The target is a bacterial protein of the DUF4286 family. The site of interest is a mostly helical surface with some loop residues, which a 79-residue minibinder meets through its helices 3 and 4.

Target sequence: MDKETRGLMLNMATVDPAHEDEFNRWYHDEHIPDVRERFPQITRVRRYRATDGQEPRYLVVYEYDVSDEDELNRLISADHPMRKELWRLYDEAVGSFAQRTRRAFWQVYP

Starting binder sequence: DRAFRQLLDEALAENPEPVGELSPEGRAEFVAELEAFYREYIRPLLDPNDPDAPPSPSGVHMFLMFAKTVVKKLRARQQ

The two are predicted to dock like this:
């Protein structure tokens, strides 16, 4: 029986180039572990850099193992208390030199 | 609510000192915040046809992480 990930949450970031190494190190060493600890439904995290030199220059993809879109939407909601805590930590650590947008998607193919 | 009681008991067992240091009002708020979180994020995932089934391991983990976050917040507010 194979585990299927049907929901994604994408975070795209615009980062001050002067702080890019700091942003990446913090993201990998602190942020992703913090996110995964609070959202055990996340099955995989991958980060990507834009290849065209345009902002937002970074993308992180969080794959969620959840039953339906309602569950996904509850976990990614701005009102979720653990989401609020992670946003506070983000703003405290990198908010002065990074901005982000995020969007969730439900799998429609395969 | 049996599932909530079990989760609350586990959260208390994992955080005895921080919860014990809360005022009576802080402890009441701790319980209220955990119940609201349970109702919104845990209860919808429980099997309605088996009210005695325990929450999933992911649900338990998420609840306990929330409990740690809440007690830390409430203790900081008392200082």
């Amino acid at each position: 029986m194979d585990k299927e990930t049907r929901g994604l949450m994408l975070n795209m970031a615009t980062v001050d180039p002067a702080h890019e190494d700091e942003f990446n190190r913090w993201y990998h060493d602190e942020h992703i572990p913090d996110v995964r600890e609070r959202f055990p439904q996340i099955t995989r995290v991958r980060r990507y850099r834009a290849t065209d030199g345009q902002e937002p220059r970074y993308l992180v993809v969080y794959e969620y193992d959840v039953s339906d879109e309602d569950e996904l939407n509850r976990l990614i909601s701005a009102d979720h208390p653990m989401r609020k805590e992670l946003w506070r930590l983000y703003d405290e650590a990198v908010g002065s030199f990074a901005q982000r947008t995020r969007r969730a998607f439900w799998q429609v193919y395969p | 609510d049996r599932a909530f009681r079990q989760l609350l008991d586990e959260a208390l067992a994992e955080n005895p000192e921080p919860v014990g240091e809360l005022s009576p009002e802080g402890r009441a708020e701790f319980v209220a915040e955990l119940e609201a979180f349970y109702r919104e994020y845990i209860r919808p995932l429980l099997d309605p046809n088996d009210p005695d089934a325990p929450p999933s391991p992911s649900g338990v983990h998420m609840f306990l992480m929330f409990a740690k976050t809440v007690v830390k917040k409430l203790r900081a507010r008392q200082q």

On the target, the site comprises helical residues E37, R38, E71, R74, L75, P81, M82 and E85, and loop residues P40, Q41, D79 and H80. All structures and outcomes here are computed predictions, not experimental results. Each trial makes substitutions in the binder and is compared with the parent sequence, the best design up to that point.

## Trial 1: Y41K

The binder's Y41, in helix 3, rests against the target's R74, H80 and P81. Should Y41K be avoided?

Prediction: Yes, binding drops sharply. The variant has no reliable placement on the target. Lysine probably cannot replace the ring's broad face, and its positive charge may be repelled by R74.

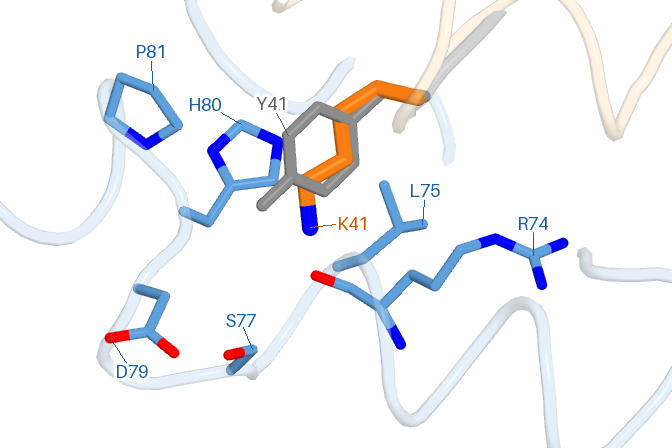
Y41K is laid onto the parent's pose near target R74, H80 and P81, with the old side chain gray, the new one orange and target residues blue. Dashes in these pictures mark polar contacts in a single prediction; the text goes by what most predictions agree on, which may be fewer bonds.

## Trial 2: Y41H and F66K

Y41H changes the same tyrosine, while F66K replaces a helix 4 ring lying on the target's P81 and M82. Does the pair improve binding, or is it a liability?

Prediction: It is a liability. How the variant docks is uncertain. Both substitutions plausibly remove nonpolar surface around P81, but this trial cannot separate their effects.

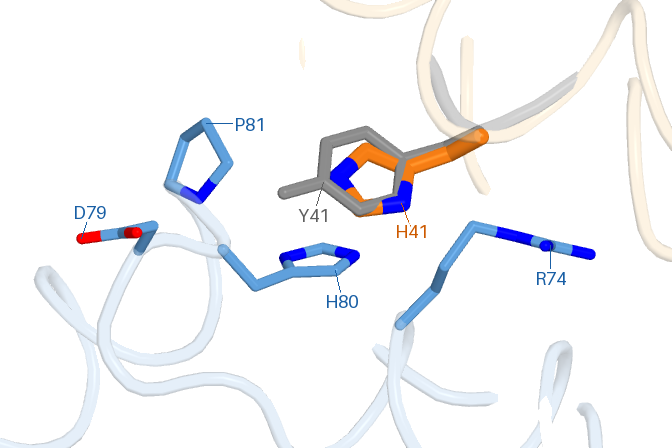
Y41H is laid onto the parent's pose beside target R74, D79, H80 and P81.

## Trial 3: F37Y

The binder's F37, in helix 3, presses on the target's H80 and P81. How does affinity change with F37Y?

Prediction: Affinity falls steeply, and no dependable pose emerges. Tyrosine adds only a hydroxyl, which may lack room or a hydrogen-bond partner here.

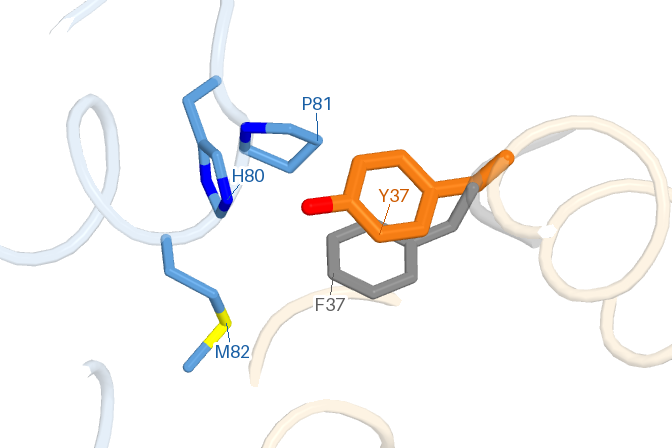
F37Y is overlaid on the parent's pose next to target H80, P81 and M82.

## Trial 4: F66K

The binder's F66 covers the target's P81 and M82. Does F66K on its own make a better binder?

Prediction: No, a much worse one, with no settled pose. Proline and methionine offer a greasy surface that probably suits a ring better than a charged chain. The contacts do not explain why the loss is milder when Y41H accompanies it.

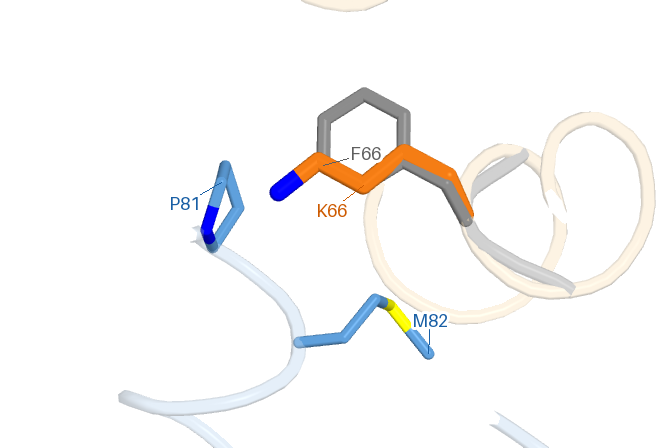
F66K is laid onto the parent's pose by target P81 and M82.

## Trial 5: M62V

The binder's M62, in helix 4, touches the target's P40 and L75. Can the M62V variant out-bind the parent sequence?

Prediction: No, it falls short, and its position on the target is unclear. Valine is hydrophobic too, but is probably too short to reach both residues as the flexible methionine does.

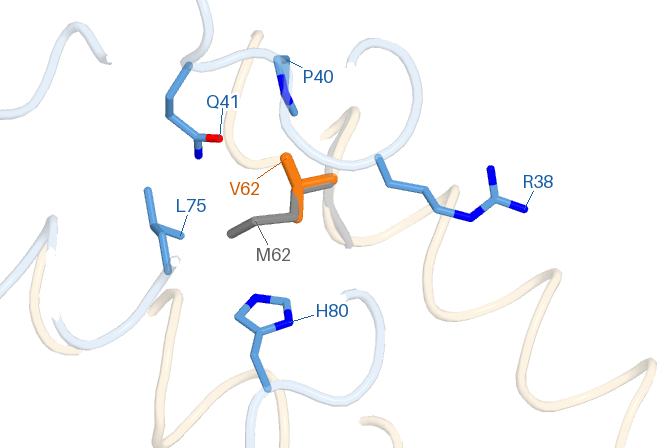
M62V is overlaid on the parent's pose among target R38, P40, Q41, L75 and H80.

## Trial 6: Y41W

Y41W enlarges the binder's ring that meets target R74, H80 and P81. Might this variant bind more poorly?

Prediction: Yes, poorer binding is expected, and the pose is unreliable. Being aromatic is apparently not enough, so tyrosine's shape or hydroxyl may matter.

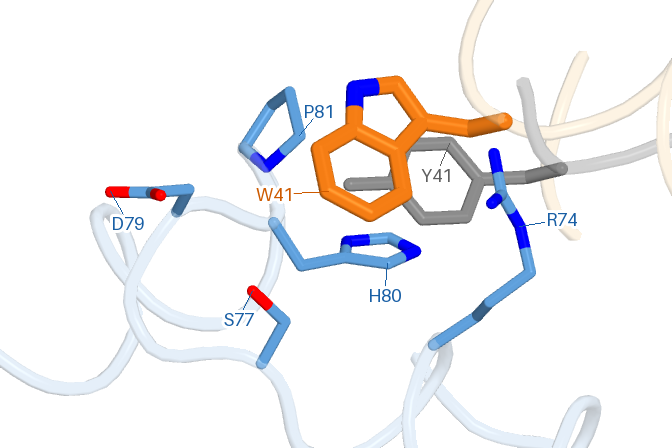
Y41W is shown with target R74, S77, D79, H80 and P81.

## Trial 7: F66Y

F66Y adds a hydroxyl to the binder's ring over target P81 and M82. Should it be avoided?

Prediction: Not necessarily; it is about neutral, and the parent sequence stays. Tyrosine keeps the same contacts. The ring seems to be what counts, and this position evidently accommodates a hydroxyl better than position 37 does.

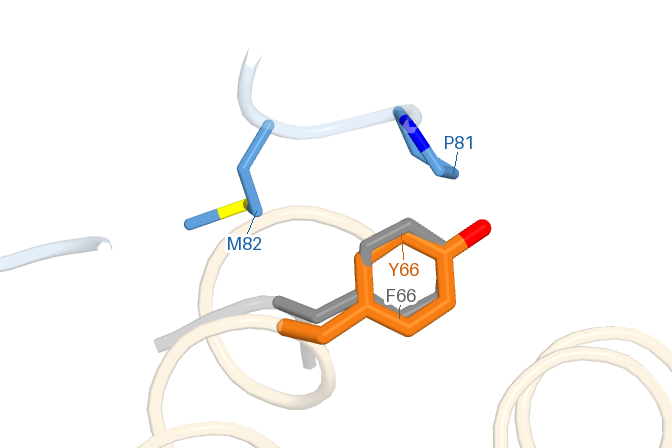
F66Y is shown against target P81 and M82.

## Trial 8: T69N

The binder's T69, in helix 4, only grazes the target's M82 and E85. Does T69N help binding or hurt it?

Prediction: It hurts, leaving the docking in doubt. Such light contact hardly explains the loss. Asparagine lacks threonine's methyl group, which may suit M82, and it may also support the helix less well.

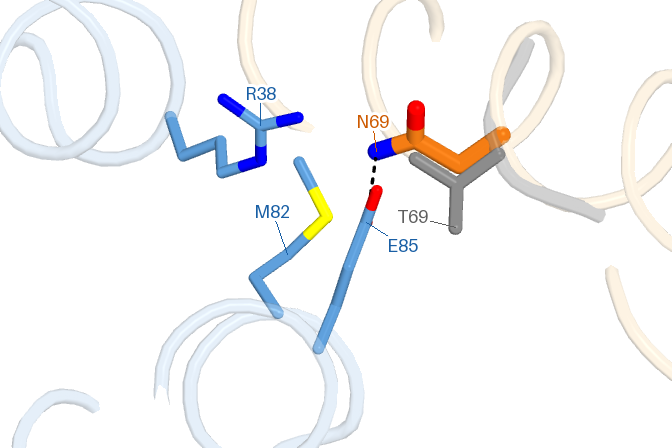
T69N is shown near target R38, M82 and E85.

## Trial 9: F37L

F37L puts an aliphatic side chain in place of the binder's ring on target H80 and P81. What happens to affinity?

Prediction: Affinity falls, though less than with tyrosine, and no trustworthy pose is found. Leucine stays nonpolar but is smaller and not flat. Together, the two variants suggest a close fit around phenylalanine.

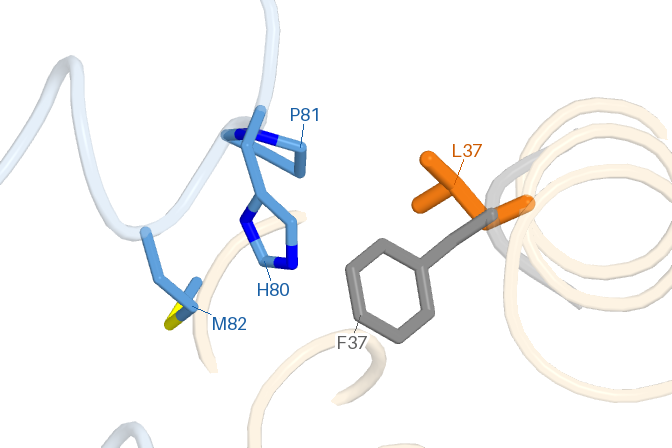
F37L is shown beside target H80, P81 and M82.

## Trial 10: T69G

T69G removes the binder side chain that brushes target M82 and E85. Does it make a better binder?

Prediction: No, a far worse one, without a well-defined pose. Like asparagine, glycine offers M82 no methyl group. It also tends to loosen helices, which could unsettle the neighboring interface residues of helix 4.

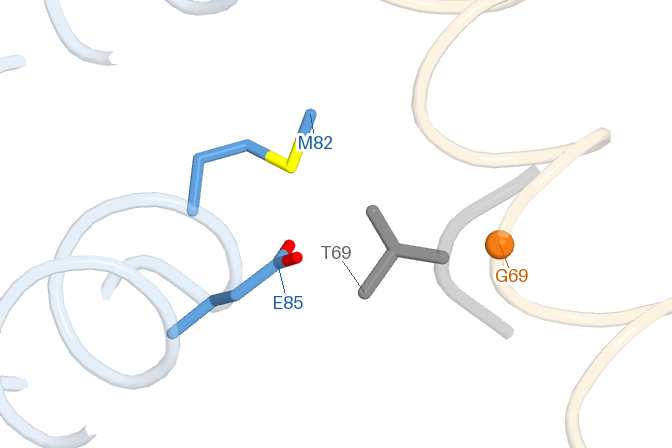
T69G is shown with target M82 and E85.

## Trial 11: F37Y and M65W

F37Y again alters the ring on target H80 and P81, while M65W replaces a helix 4 methionine lying against target E37. Can this variant out-bind the parent sequence?

Prediction: No, it falls far short and has no convincing placement. F37Y alone produces a large predicted loss, so little can be concluded about tryptophan at position 65.

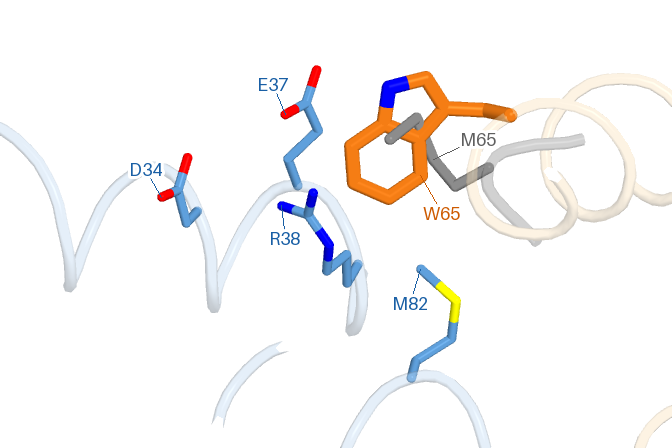
M65W is laid onto the parent's pose near target D34, E37, R38 and M82.

## Trial 12: L45V

The binder's L45, in helix 3, leans on the target's E71. Might the L45V variant bind more poorly?

Prediction: No, it should bind better, and it becomes the parent sequence. Valine still touches E71, so that contact does not explain the gain. A shorter side chain may let the helix sit closer; in the new parent, the binder's Y41 also hydrogen-bonds to the backbone of target D79.

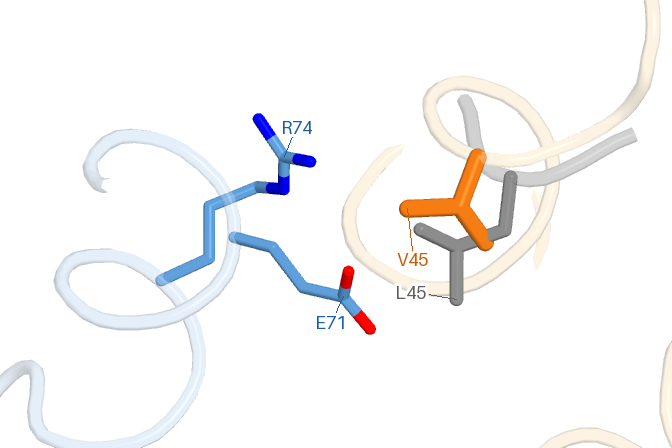
L45V is shown next to target E71 and R74.

## Trial 13: Y41F and P44E

The binder's Y41 now has that bond to D79 as well as its packing on R74, H80 and P81, while its P44, in helix 3, sits against target R74. Should Y41F with P44E be avoided?

Prediction: Yes, binding drops heavily, and the pose becomes uncertain. Phenylalanine has no hydroxyl to bond with. Glutamate could in principle pair with R74, but it gives up proline's compact ring and brings negative charge near target E71. Either substitution, or both, could be responsible.

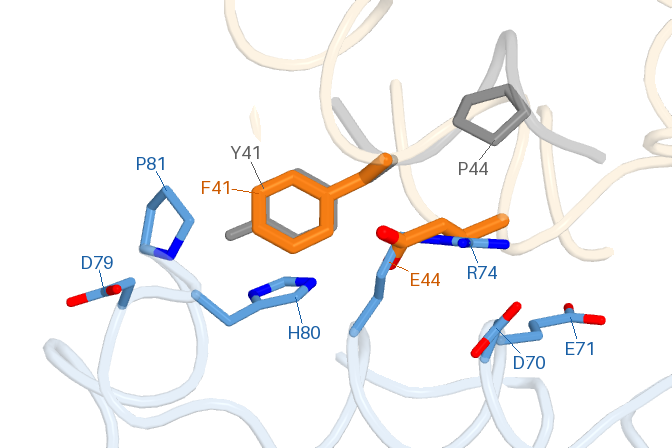
Y41F and P44E are overlaid on the parent's pose among target D70, E71, R74, D79, H80 and P81.

## Trial 14: H61R

The binder's H61, in helix 4, touches target P40 and hydrogen-bonds to the backbone of target E37. Is H61R an improvement or a liability?

Prediction: It improves binding and is carried forward alongside L45V. Arginine keeps the P40 contact but loses the hydrogen bond, which therefore seems dispensable. A positive charge near the acidic E37 may help, although no salt bridge appears.

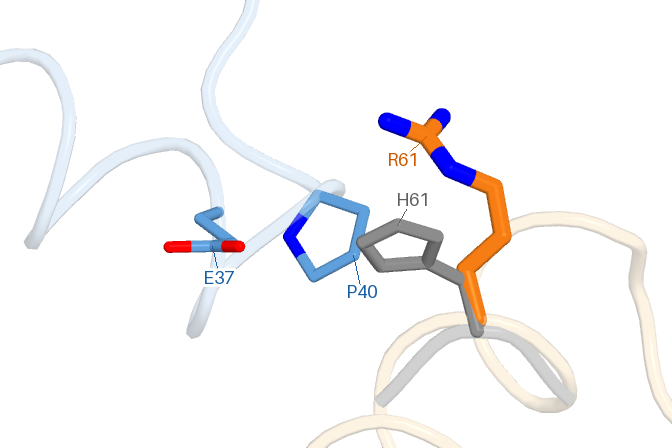
H61R is shown with target E37 and P40.

## Trial 15: R61K and M65F

In the parent sequence, R61 rests on target P40, and M65 now reaches target E37, R38 and M82. How does affinity respond to R61K with M65F?

Prediction: Affinity rises, and both substitutions join the parent sequence. Each new residue meets the same partners as the old one. Lysine preserves a long, positive side chain, and a rigid ring may cover M82 and the carbon stems of E37 and R38 more fully. Neither substitution is tested alone, so the gain belongs to the pair.

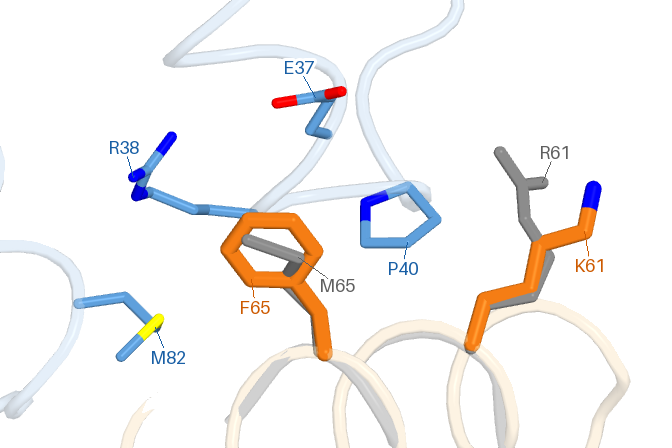
M65F and R61K are shown against target E37, R38, P40 and M82.

## Trial 16: A3V and V71A

The binder's A3, in helix 1, and V71, in helix 4, make no lasting contact with the target. Do A3V and V71A together make a better binder?

Prediction: No, it is much the same, and the parent sequence is kept. Both positions stay clear of the target, which probably explains the tie. Elsewhere, the binder's S58 gains a hydrogen bond to the backbone of target P40, with no evident benefit.

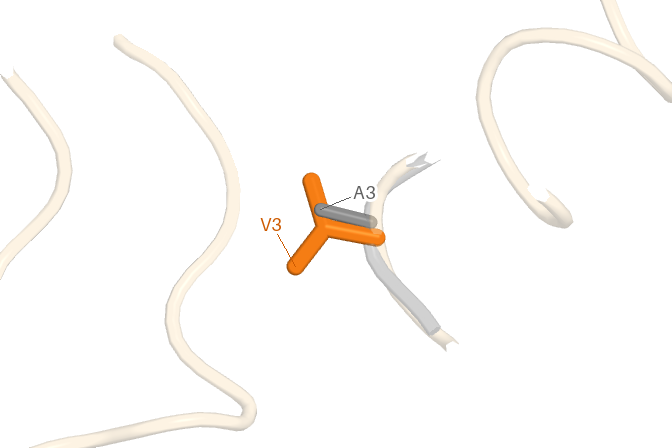
A3V is shown with no target residue close enough to draw.

## Trial 17: R5E

The binder's R5, in helix 1, has no regular partner on the target. Can the charge-reversed R5E variant out-bind the parent sequence?

Prediction: No, it roughly ties and is not carried forward. Glutamate finds no partner either, so this charge is probably too remote to matter.

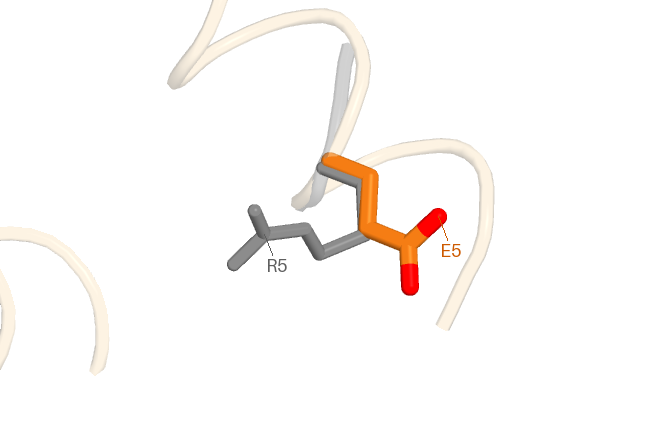
R5E is shown without target residues, as none lies nearby.

## Trial 18: Y41R

The binder's Y41 lies on target R74, H80 and P81, and in this parent hydrogen-bonds to the backbone of H80. Might Y41R weaken binding?

Prediction: Yes, far poorer binding is expected, with no credible pose. Like lysine, arginine probably loses the ring's fit while setting a positive charge beside R74.

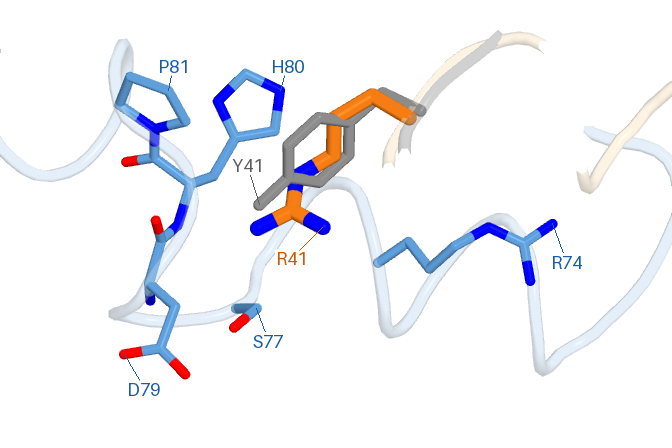
Y41R is laid onto the parent's pose near target R74, S77, D79, H80 and P81.

## The resulting design

The best design comes from trial 15 and differs from the start by L45V, H61K and M65F. It is predicted to bind far better than the starting design, with a confidently modelled interface.

Final binder sequence: DRAFRQLLDEALAENPEPVGELSPEGRAEFVAELEAFYREYIRPVLDPNDPDAPPSPSGVKMFLFFAKTVVKKLRARQQ

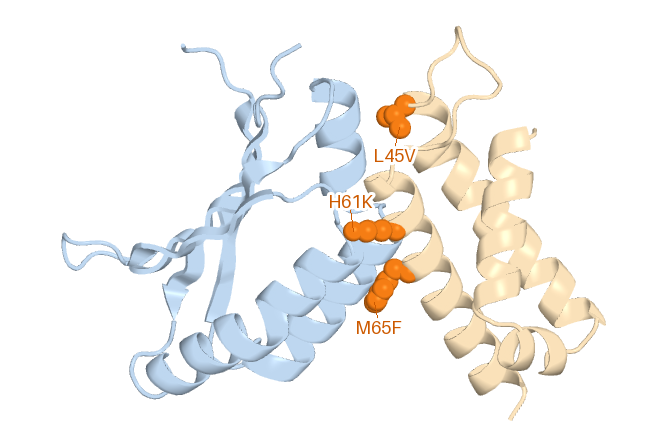
The whole final complex is shown with the target pale blue, the binder pale orange and the side chains that differ from the start as orange spheres.

## What this target wants

The predictions favor binder rings gathered around the target's H80, P81 and M82. Position 37 prefers phenylalanine to tyrosine or leucine. Position 41 prefers tyrosine, which packs on R74, H80 and P81 and bonds to the loop backbone. Position 66 accepts phenylalanine or tyrosine.

Around those rings, the predictions favor methionine at 62 to reach target P40 and L75, threonine at 69 beside M82, and the compact valine at 45 against E71. A long, positive side chain suits position 61 over P40, and lysine there does best in combination with phenylalanine at 65, which covers E37, R38 and M82. The binder's P44 meets R74 and its S58 meets P40 and Q41, though neither is tested alone.

The predicted liabilities are positive charge at 41 or 66, tryptophan at 41, a shortened side chain at 62, and glycine or asparagine at 69. The substitutions tried away from the interface, at 3, 5 and 71, leave predicted binding about the same.